Tuning a minibinder against a HIT domain protein

The target is a HIT domain-containing protein from the PVC group, and the sequence here may be one domain of it.

Target sequence: MNDCIFCKIVKGEIPSAKVYEDEQCLAFLDIGPLSWGHTLIVPKKHYERITEMPADEVAALSSVIPKLAAAVIKATDAEGLNVLQNNGRVSGQAVPHLHVHLIPRHAGDGLGYRWNAKSYPKGEMDRYHKKILGALG

Starting minibinder, 67 residues: GLSRRQLLRKAKRSKEMAEFNFIKKLEAEAKVKKDPTKYNRTPARYYFILHFMYAYAEEYLLEKANQ

Backbone model:
């Protein structure tokens, strides 16, 4: 049996505070929010990472973001919003079912990560540019 | 619809799952405390999410069983 907690929410086996639902997507409040009103949007079909998801299904999932984001901002009086989707445990994906975070942000809220920007050594930017172009084909 | 007895049985299972995942969360945190250069907080966060979701499910099922 599938033991994915988000699939159980989609099936109605685990309750959630739902804010949006259509044939392909479900949105509900994060049970352990980073800020009040922190919302998740998930595909109803189980995909772990965005690289596994058909482009048309990514488009359908993404199409609900503007309206939900606006509602979340309005409800929380947020000064900003993060739209965040993590792929893999290293990137912070705790539940292995693709989910988009809508995280309300306020000045001084203490949320964040270190933005440890680097500079490319000579020639390395060109090298990675070519590697990515080559991987795209 | 589920009977009251079925709802209570599912609530008990949800409670067991919440308790199990809380223990797993504590175990994962102990690893991070012992060696923070080798272990990160993502597994503990995962188990804590599961703990809360099953705790919420238990509460919901108990409430439904009392209707």
């Amino acid at each position: 049996m599938n033991d994915c907690i988000f699939c159980k929410i989609v099936k109605g086996e685990i309750p959630s505070a739902k804010v949006y639902e259509d044939e392909q997507c479900l949105a509900f409040l994060d049970i352990g929010p980073l800020s009040w009103g922190h919302t998740l949007i998930v595909p109803k079909k189980h995909y772990e990472r965005i690289t596994e998801m058909p482009a048309d299904e990514v488009a359908a999932l993404s199409s609900v973001i503007p309206k939900l984001a606006a509602a979340v901002i309005k409800a929380t009086d947020a000064e900003g919003l993060n739209v965040l989707q993590n792929n893999g445990r290293v990137s912070g994906q705790a539940v292995p079912h693709l989910h988009v975070h809508l995280i309300p942000r306020h000045a001084g809220d203490g949320l964040g990560y270190r933005w440890n920007a680097k500079s490319y050594p000579k020639g390395e930017m060109d090298r990675y540019h070519k590697k990515i172009l080559g991987a795209l084909g | 619809g589920l009977s009251r007895r079925q709802l209570l049985r599912k609530a008990k299972r949800s409670k067991e799952m919440a308790e199990f995942n809380f223990i797993k969360k504590l175990e994962a945190e102990a690893k991070v405390k012992k060696d923070p250069t080798k272990y990160n907080r993502t597994p503990a966060r995962y188990y804590f999410i599961l703990h809360f979701m099953y705790a919420y499910a238990e509460e919901y099922l108990l409430e439904k069983a009392n209707q």

Every structure and every change in binding described here comes from prediction, not measurement.

What does Y54F+A57S do to the starting design, our first reference? In the binder's second helix, it removes a hydroxyl from Y54 and adds one to A57. The start cannot be placed reliably on the target, so neither residue has known partners.

Result: The mutant ranks worse. Its placement is uncertain too, so contacts cannot explain the drop, and neither mutation can be singled out.

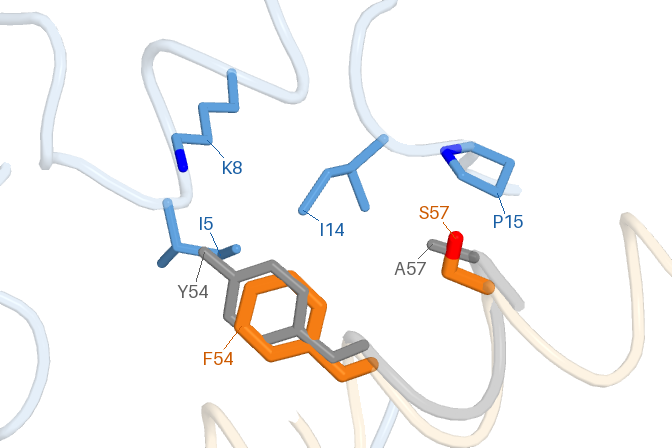
Y54F+A57S with target I5, K8, I14 and P15, showing old side chains in gray, new ones in orange and target residues in blue. The close-ups each come from a single predicted structure, whose polar contacts are dashed; some don't hold up in repeat predictions, and the text doesn't count them.

How about R45T+Y60L? In the same helix, a long, positively charged arginine becomes a short threonine, and an aromatic tyrosine becomes leucine. What the original residues touch is unknown.

Result: The pair is predicted to be harmful. No dependable binding arrangement emerges, and the cost could come from either mutation or both.

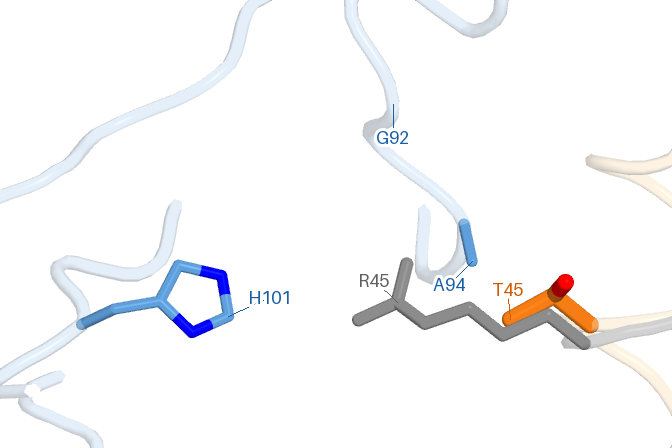
R45T, shown with target G92, A94 and H101.

What happens with Y56S alone? This strips the ring from another binder tyrosine with no assignable contacts, leaving a small polar side chain.

Result: Computed binding goes down. Serine offers little nonpolar surface and is a modest helix former, but without a trustworthy complex these are only possible reasons.

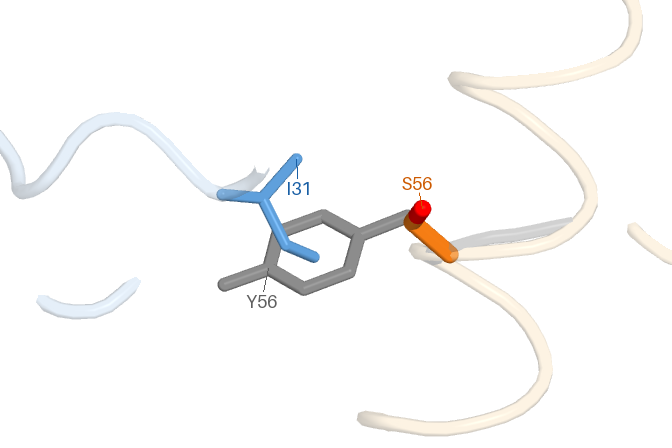
Y56S and target I31, with the old binder laid over the new pose.

How does Y46A+Y56L compare? Position 56 now gets a hydrophobic leucine, while Y46, earlier in the helix, is cut back to a methyl group. Again, the old contacts are unresolved.

Result: This mutant is inferior by the score. The model still cannot settle where the binder sits, and the effects of losing the two rings cannot be separated.

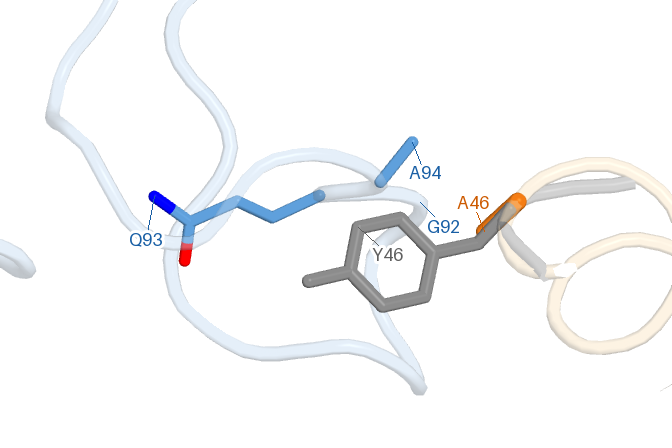
Y46A and target G92, Q93 and A94, with the old binder superimposed on the new pose.

What does A57Y do? It puts a large aromatic side chain in place of a small helical alanine whose position against the target is undetermined.

Result: The mutant is predicted to bind more weakly. Crowding is conceivable, but the modelled complex is too uncertain to show it.

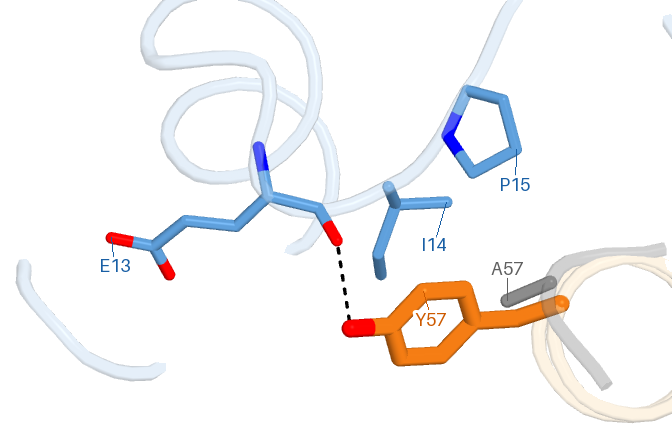
A57Y, shown with target E13, I14 and P15.

And A57G? The same alanine, still without known partners, now loses its methyl group.

Result: It ranks worse, and the starting design remains the reference. There are no reliable contacts to interpret. Alanine favors helices more than glycine, serine or tyrosine does, which offers one possible reading of all three mutants at this position.

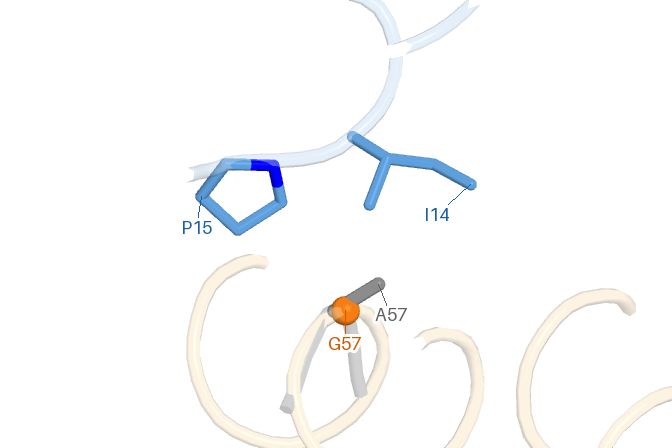
A57G, shown with target I14 and P15.

What comes of F52M? Midway along the second helix, a rigid phenylalanine with no established contacts gives way to a slimmer, flexible methionine.

Result: The mutation is predicted to be helpful, and this mutant becomes the reference. The binder now has a credible placement, with M52 resting against I31 and G32 in a target loop. Glycine leaves its backbone exposed, and methionine may follow the contour of this spot more easily than a flat ring can.

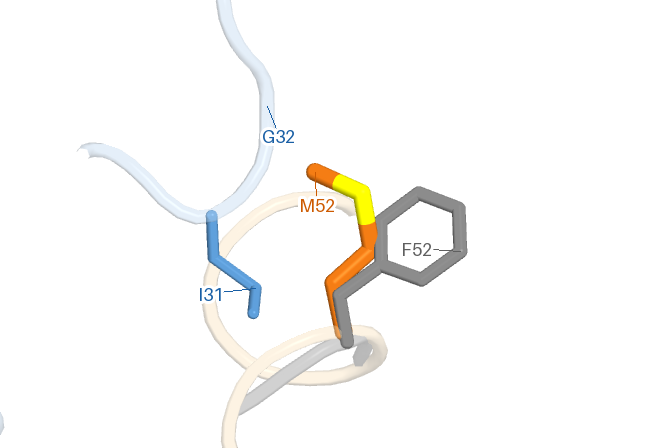
F52M, shown with target I31 and G32.

With M52 in place, what does L61F do? Binder L61 lies toward the end of the second helix and makes no consistent contact with the target. Phenylalanine is also hydrophobic, but larger and flatter.

Result: Computed binding goes up, and L61F is carried forward. F61 reaches target P15, and at the other end of the interface binder T42 gains a hydrogen bond to the backbone of target R89. Aromatic rings often sit well against proline rings, so the added reach and flat face are a likely explanation, perhaps helped by a small shift of the helix.

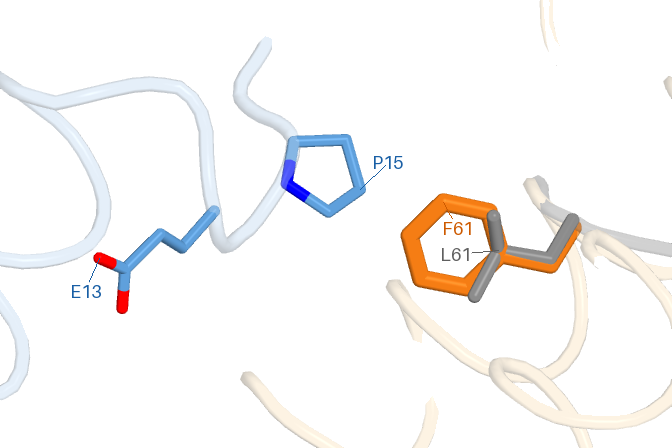
L61F, shown with target E13 and P15.

What is the effect of M53W? Binder M53 already lies against a hydrophobic patch formed by target I5, F6, I9 and I31. Tryptophan is much bulkier and less pliable.

Result: The mutant is superior by the score and takes over as the reference. W53 keeps target I5, I9 and I31, gives up F6, and adds I14, S16 and F28. Binder A57 also meets target I14, although binder T42 loses its hydrogen bond to R89 and its contact with A94. The broad indole ring probably covers enough of this mostly nonpolar patch to outweigh those losses.

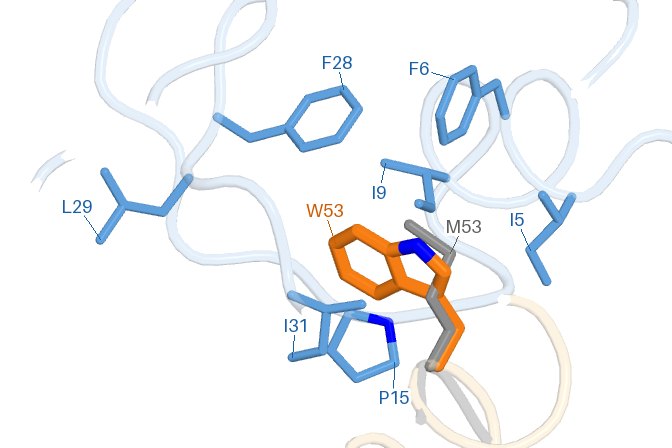
M53W among target I5, F6, I9, P15, F28, L29 and I31.

How does L50N+Y60H fare? Binder L50 leans on target I5, and binder Y60 on target P15. The leucine becomes a polar amide and the tyrosine a smaller ring.

Result: The pair is predicted to be harmless, with no gain to carry forward. N50 only grazes I5, H60 stays against P15, and binder Y46 loses touch with target V95. Histidine may stand in for tyrosine as a flat partner for proline, and the leucine contact seems dispensable, though opposing effects could be cancelling out.

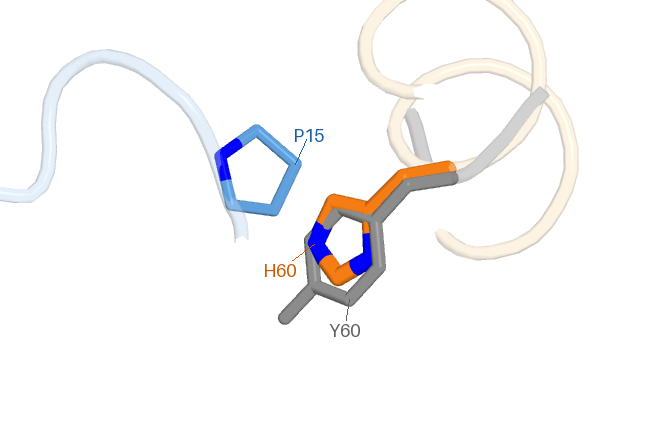
Y60H, shown with target P15.

What about Y46L? The ring of binder Y46 lies against V95 and P96 in a target loop. Leucine keeps the position nonpolar but has neither ring nor hydroxyl.

Result: It ranks about level with the reference, so Y46 stays. L46 holds on to V95 and no longer reaches P96. A medium-sized hydrophobic side chain appears sufficient in this setting.

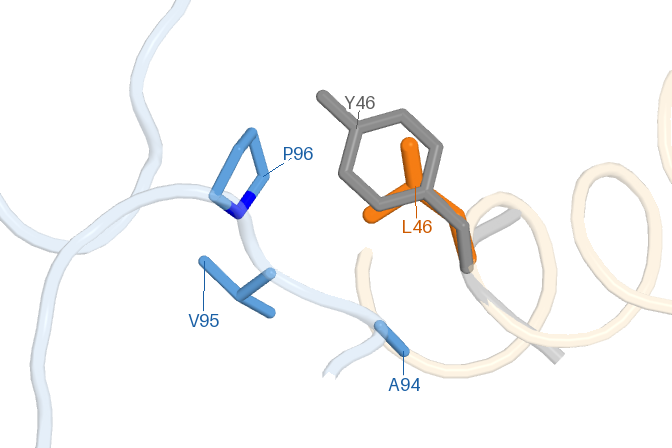
Y46L, shown with target A94, V95 and P96.

What does Y60W change? Binder Y60 touches target P15, and tryptophan presents a wider aromatic face.

Result: Computed binding is essentially unchanged, and the mutation is not kept. W60 meets the same proline and finds no new partner. A proline has only so much surface to cover, which may be why histidine, tyrosine and tryptophan all serve here.

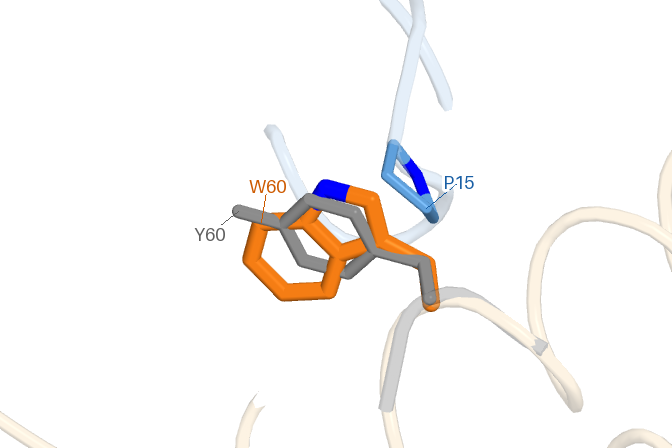
Y60W, shown with target P15.

Where does Y56N land? Binder Y56 spans target P15, S16 and I31, linking two loops. Asparagine is shorter and more polar.

Result: The mutant is on a par with the reference by the score, and Y56 is retained. N56 touches I31 but lets go of P15 and S16. The contacts do not explain why this costs so little when Y56S ranks worse in the starting design. Perhaps the current binder, with M52, W53 and F61, depends less on this position.

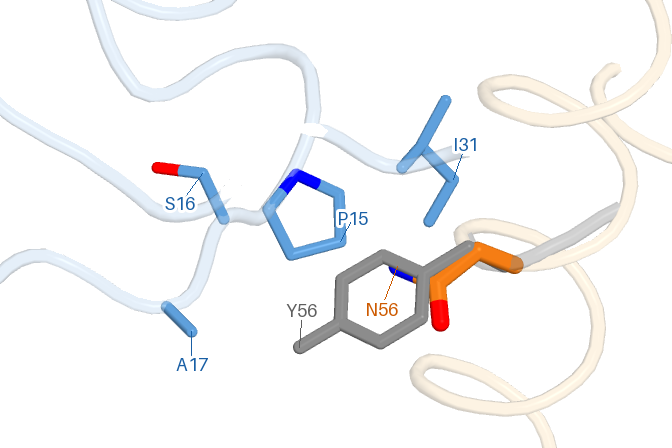
Y56N, shown with target P15, S16, A17 and I31.

What follows from T42Y? Binder T42, in the early part of the second helix, rests against R89 in a target helix. Tyrosine keeps a hydroxyl but mounts it on a large ring.

Result: The mutation is predicted to be harmless, and the reference stays as it is. Y42 also lies against R89. Aromatic rings can pair favorably with arginine, but here the extra bulk brings no additional partner and apparently little benefit.

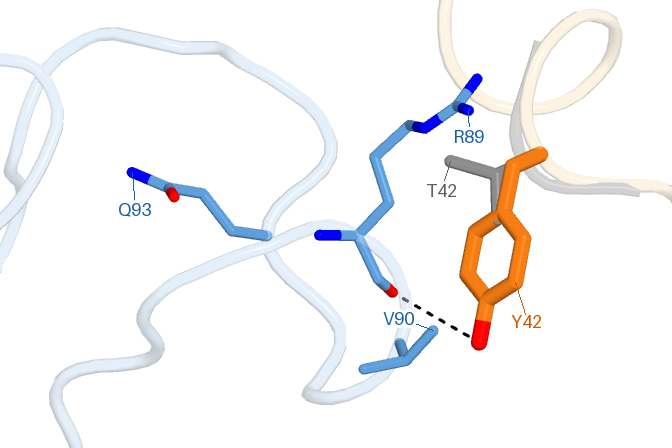
T42Y, shown with target R89, V90 and Q93.

How does K38M+P43I turn out? Binder K38 and P43 both sit early in the second helix, and neither touches the target consistently. A charged lysine and a backbone-constraining proline become ordinary hydrophobic residues.

Result: The mutant is predicted to bind more tightly and becomes the reference. M38 meets target V90, and I43 meets target R89. Binder Y39 now lies against both of those residues, and T42 regains its hydrogen bond to the R89 backbone, while binder I49 eases away from target V95.

Methionine plausibly suits valine better than lysine does, and isoleucine can rest on the nonpolar stem of arginine. Removing proline, which cannot donate a backbone hydrogen bond, may also let this stretch of helix settle against the target. Since the mutations come together, the credit belongs to the pair.

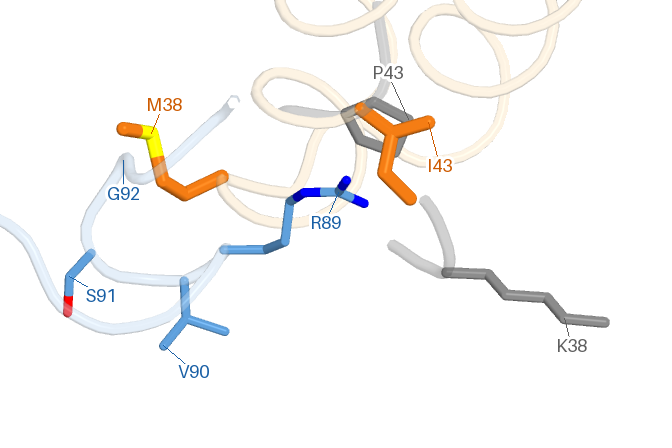
K38M+P43I and target R89, V90, S91 and G92, with the old binder overlaid on the new pose.

What does Y46F+I49V do? Binder Y46 now contacts target A94, V95 and P96, while binder I49 only brushes I31, A94 and V95. Both side chains are trimmed slightly.

Result: Computed binding holds about steady, and neither mutation is adopted. F46 keeps the tyrosine's partners, and V49 remains in faint contact with I31 and V95. This suggests that position 46 works through nonpolar surface rather than its hydroxyl, in line with Y46L.

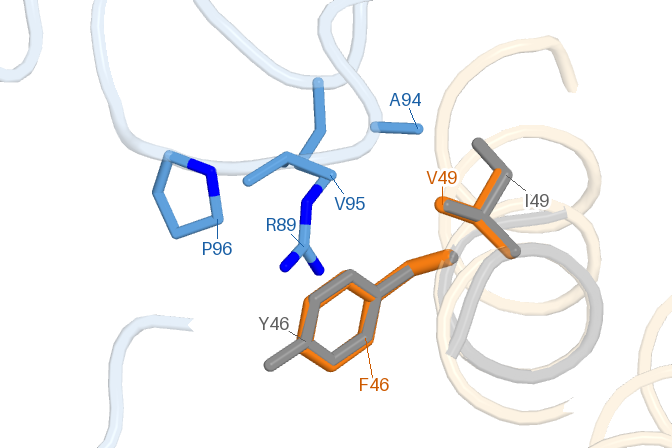
Y46F+I49V, shown with target R89, A94, V95 and P96.

How does A57Y behave in the current reference? The binder now has a defined placement, in which the methyl group of A57 sits against target P15, one helical turn from binder F61.

Result: The mutant ranks far worse and is dropped. Y57 touches target E13, I14 and P15 and forms a hydrogen bond to the E13 backbone, and binder I49 regains V95. However, F61 loses its hold on P15. A likely reading is that alanine lets the helix lie close to this loop, whereas tyrosine wedges into the gap and displaces a useful neighbor. New contacts do not necessarily mean a better fit.

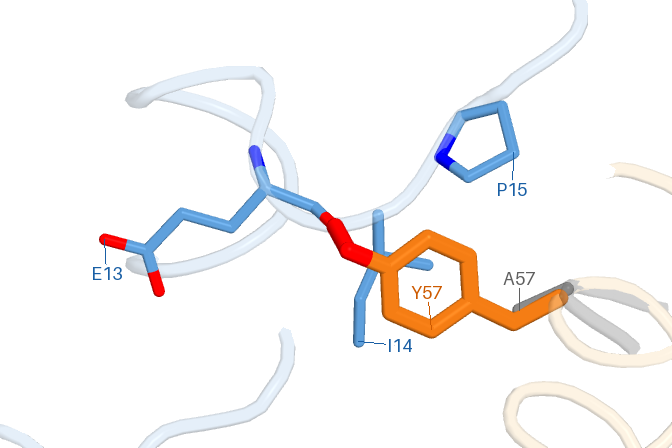
A57Y beside target E13, I14 and P15.

What is the outcome of Y39E+F61W? Binder Y39 lies against target R89 and V90, and binder F61 against target P15. One mutation brings a negative charge near the arginine, and the other enlarges the ring beside the proline.

Result: The mutant ranks about the same, leaving the reference unchanged. E39 keeps R89 but loses V90, with no salt bridge modelled. W61 stays on P15, and binder T42 loses contact with target Q93. Either aromatic residue seems acceptable at 61, although the two mutations could be offsetting each other.

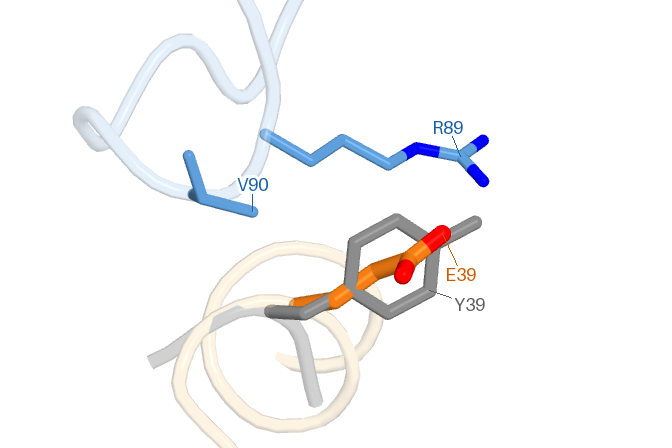
Y39E, shown with target R89 and V90.

The best design overall is K38M+P43I+F52M+M53W+L61F. It ranks far better than the start, and its interface is predicted with confidence.

Final sequence: GLSRRQLLRKAKRSKEMAEFNFIKKLEAEAKVKKDPTMYNRTIARYYFILHMWYAYAEEYFLEKANQ

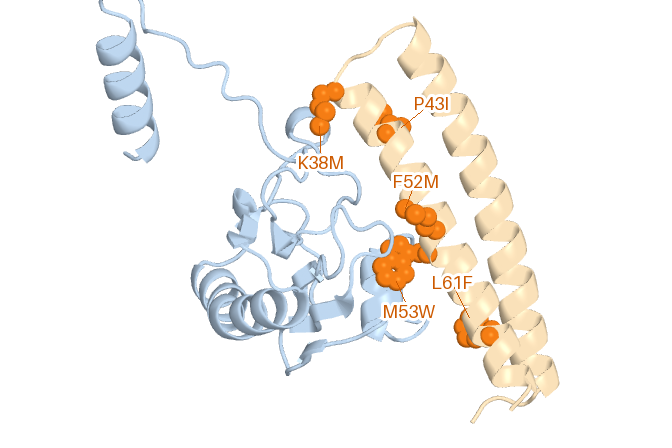
The whole final complex, with the target in pale blue, the binder in pale orange and the side chains that differ from the start as orange spheres.

For this target, the predictions favor a long helix with a largely hydrophobic face. At its center they prefer a broad tryptophan at binder position 53, covering target I5, I9, S16, F28 and I31, and a flexible methionine at 52 against I31 and G32. Beside them, binder L50 and Y54 touch target I5, and Y54 also meets I14 and hydrogen bonds to K8, though its contribution is never isolated.

Around target P15, the favored arrangement is a small alanine at binder position 57 and an aromatic ring at 61. Binder Y56 and Y60 join this cluster but are more forgiving: once the binder is well placed, 56 accepts asparagine and 60 accepts other rings.

At the other end, the predictions favor methionine at 38 together with isoleucine at 43, which join Y39 against target V90 and R89. Binder T42 and R45 hydrogen bond to the target backbone at R89 and G92, respectively, and tyrosine, phenylalanine or leucine at 46 can cover target V95. Larger rings at 42 and 60 bring no predicted gain. The predictions argue against phenylalanine at 52, the combination of lysine at 38 and proline at 43, and replacing the alanine at 57, above all with a residue as bulky as tyrosine.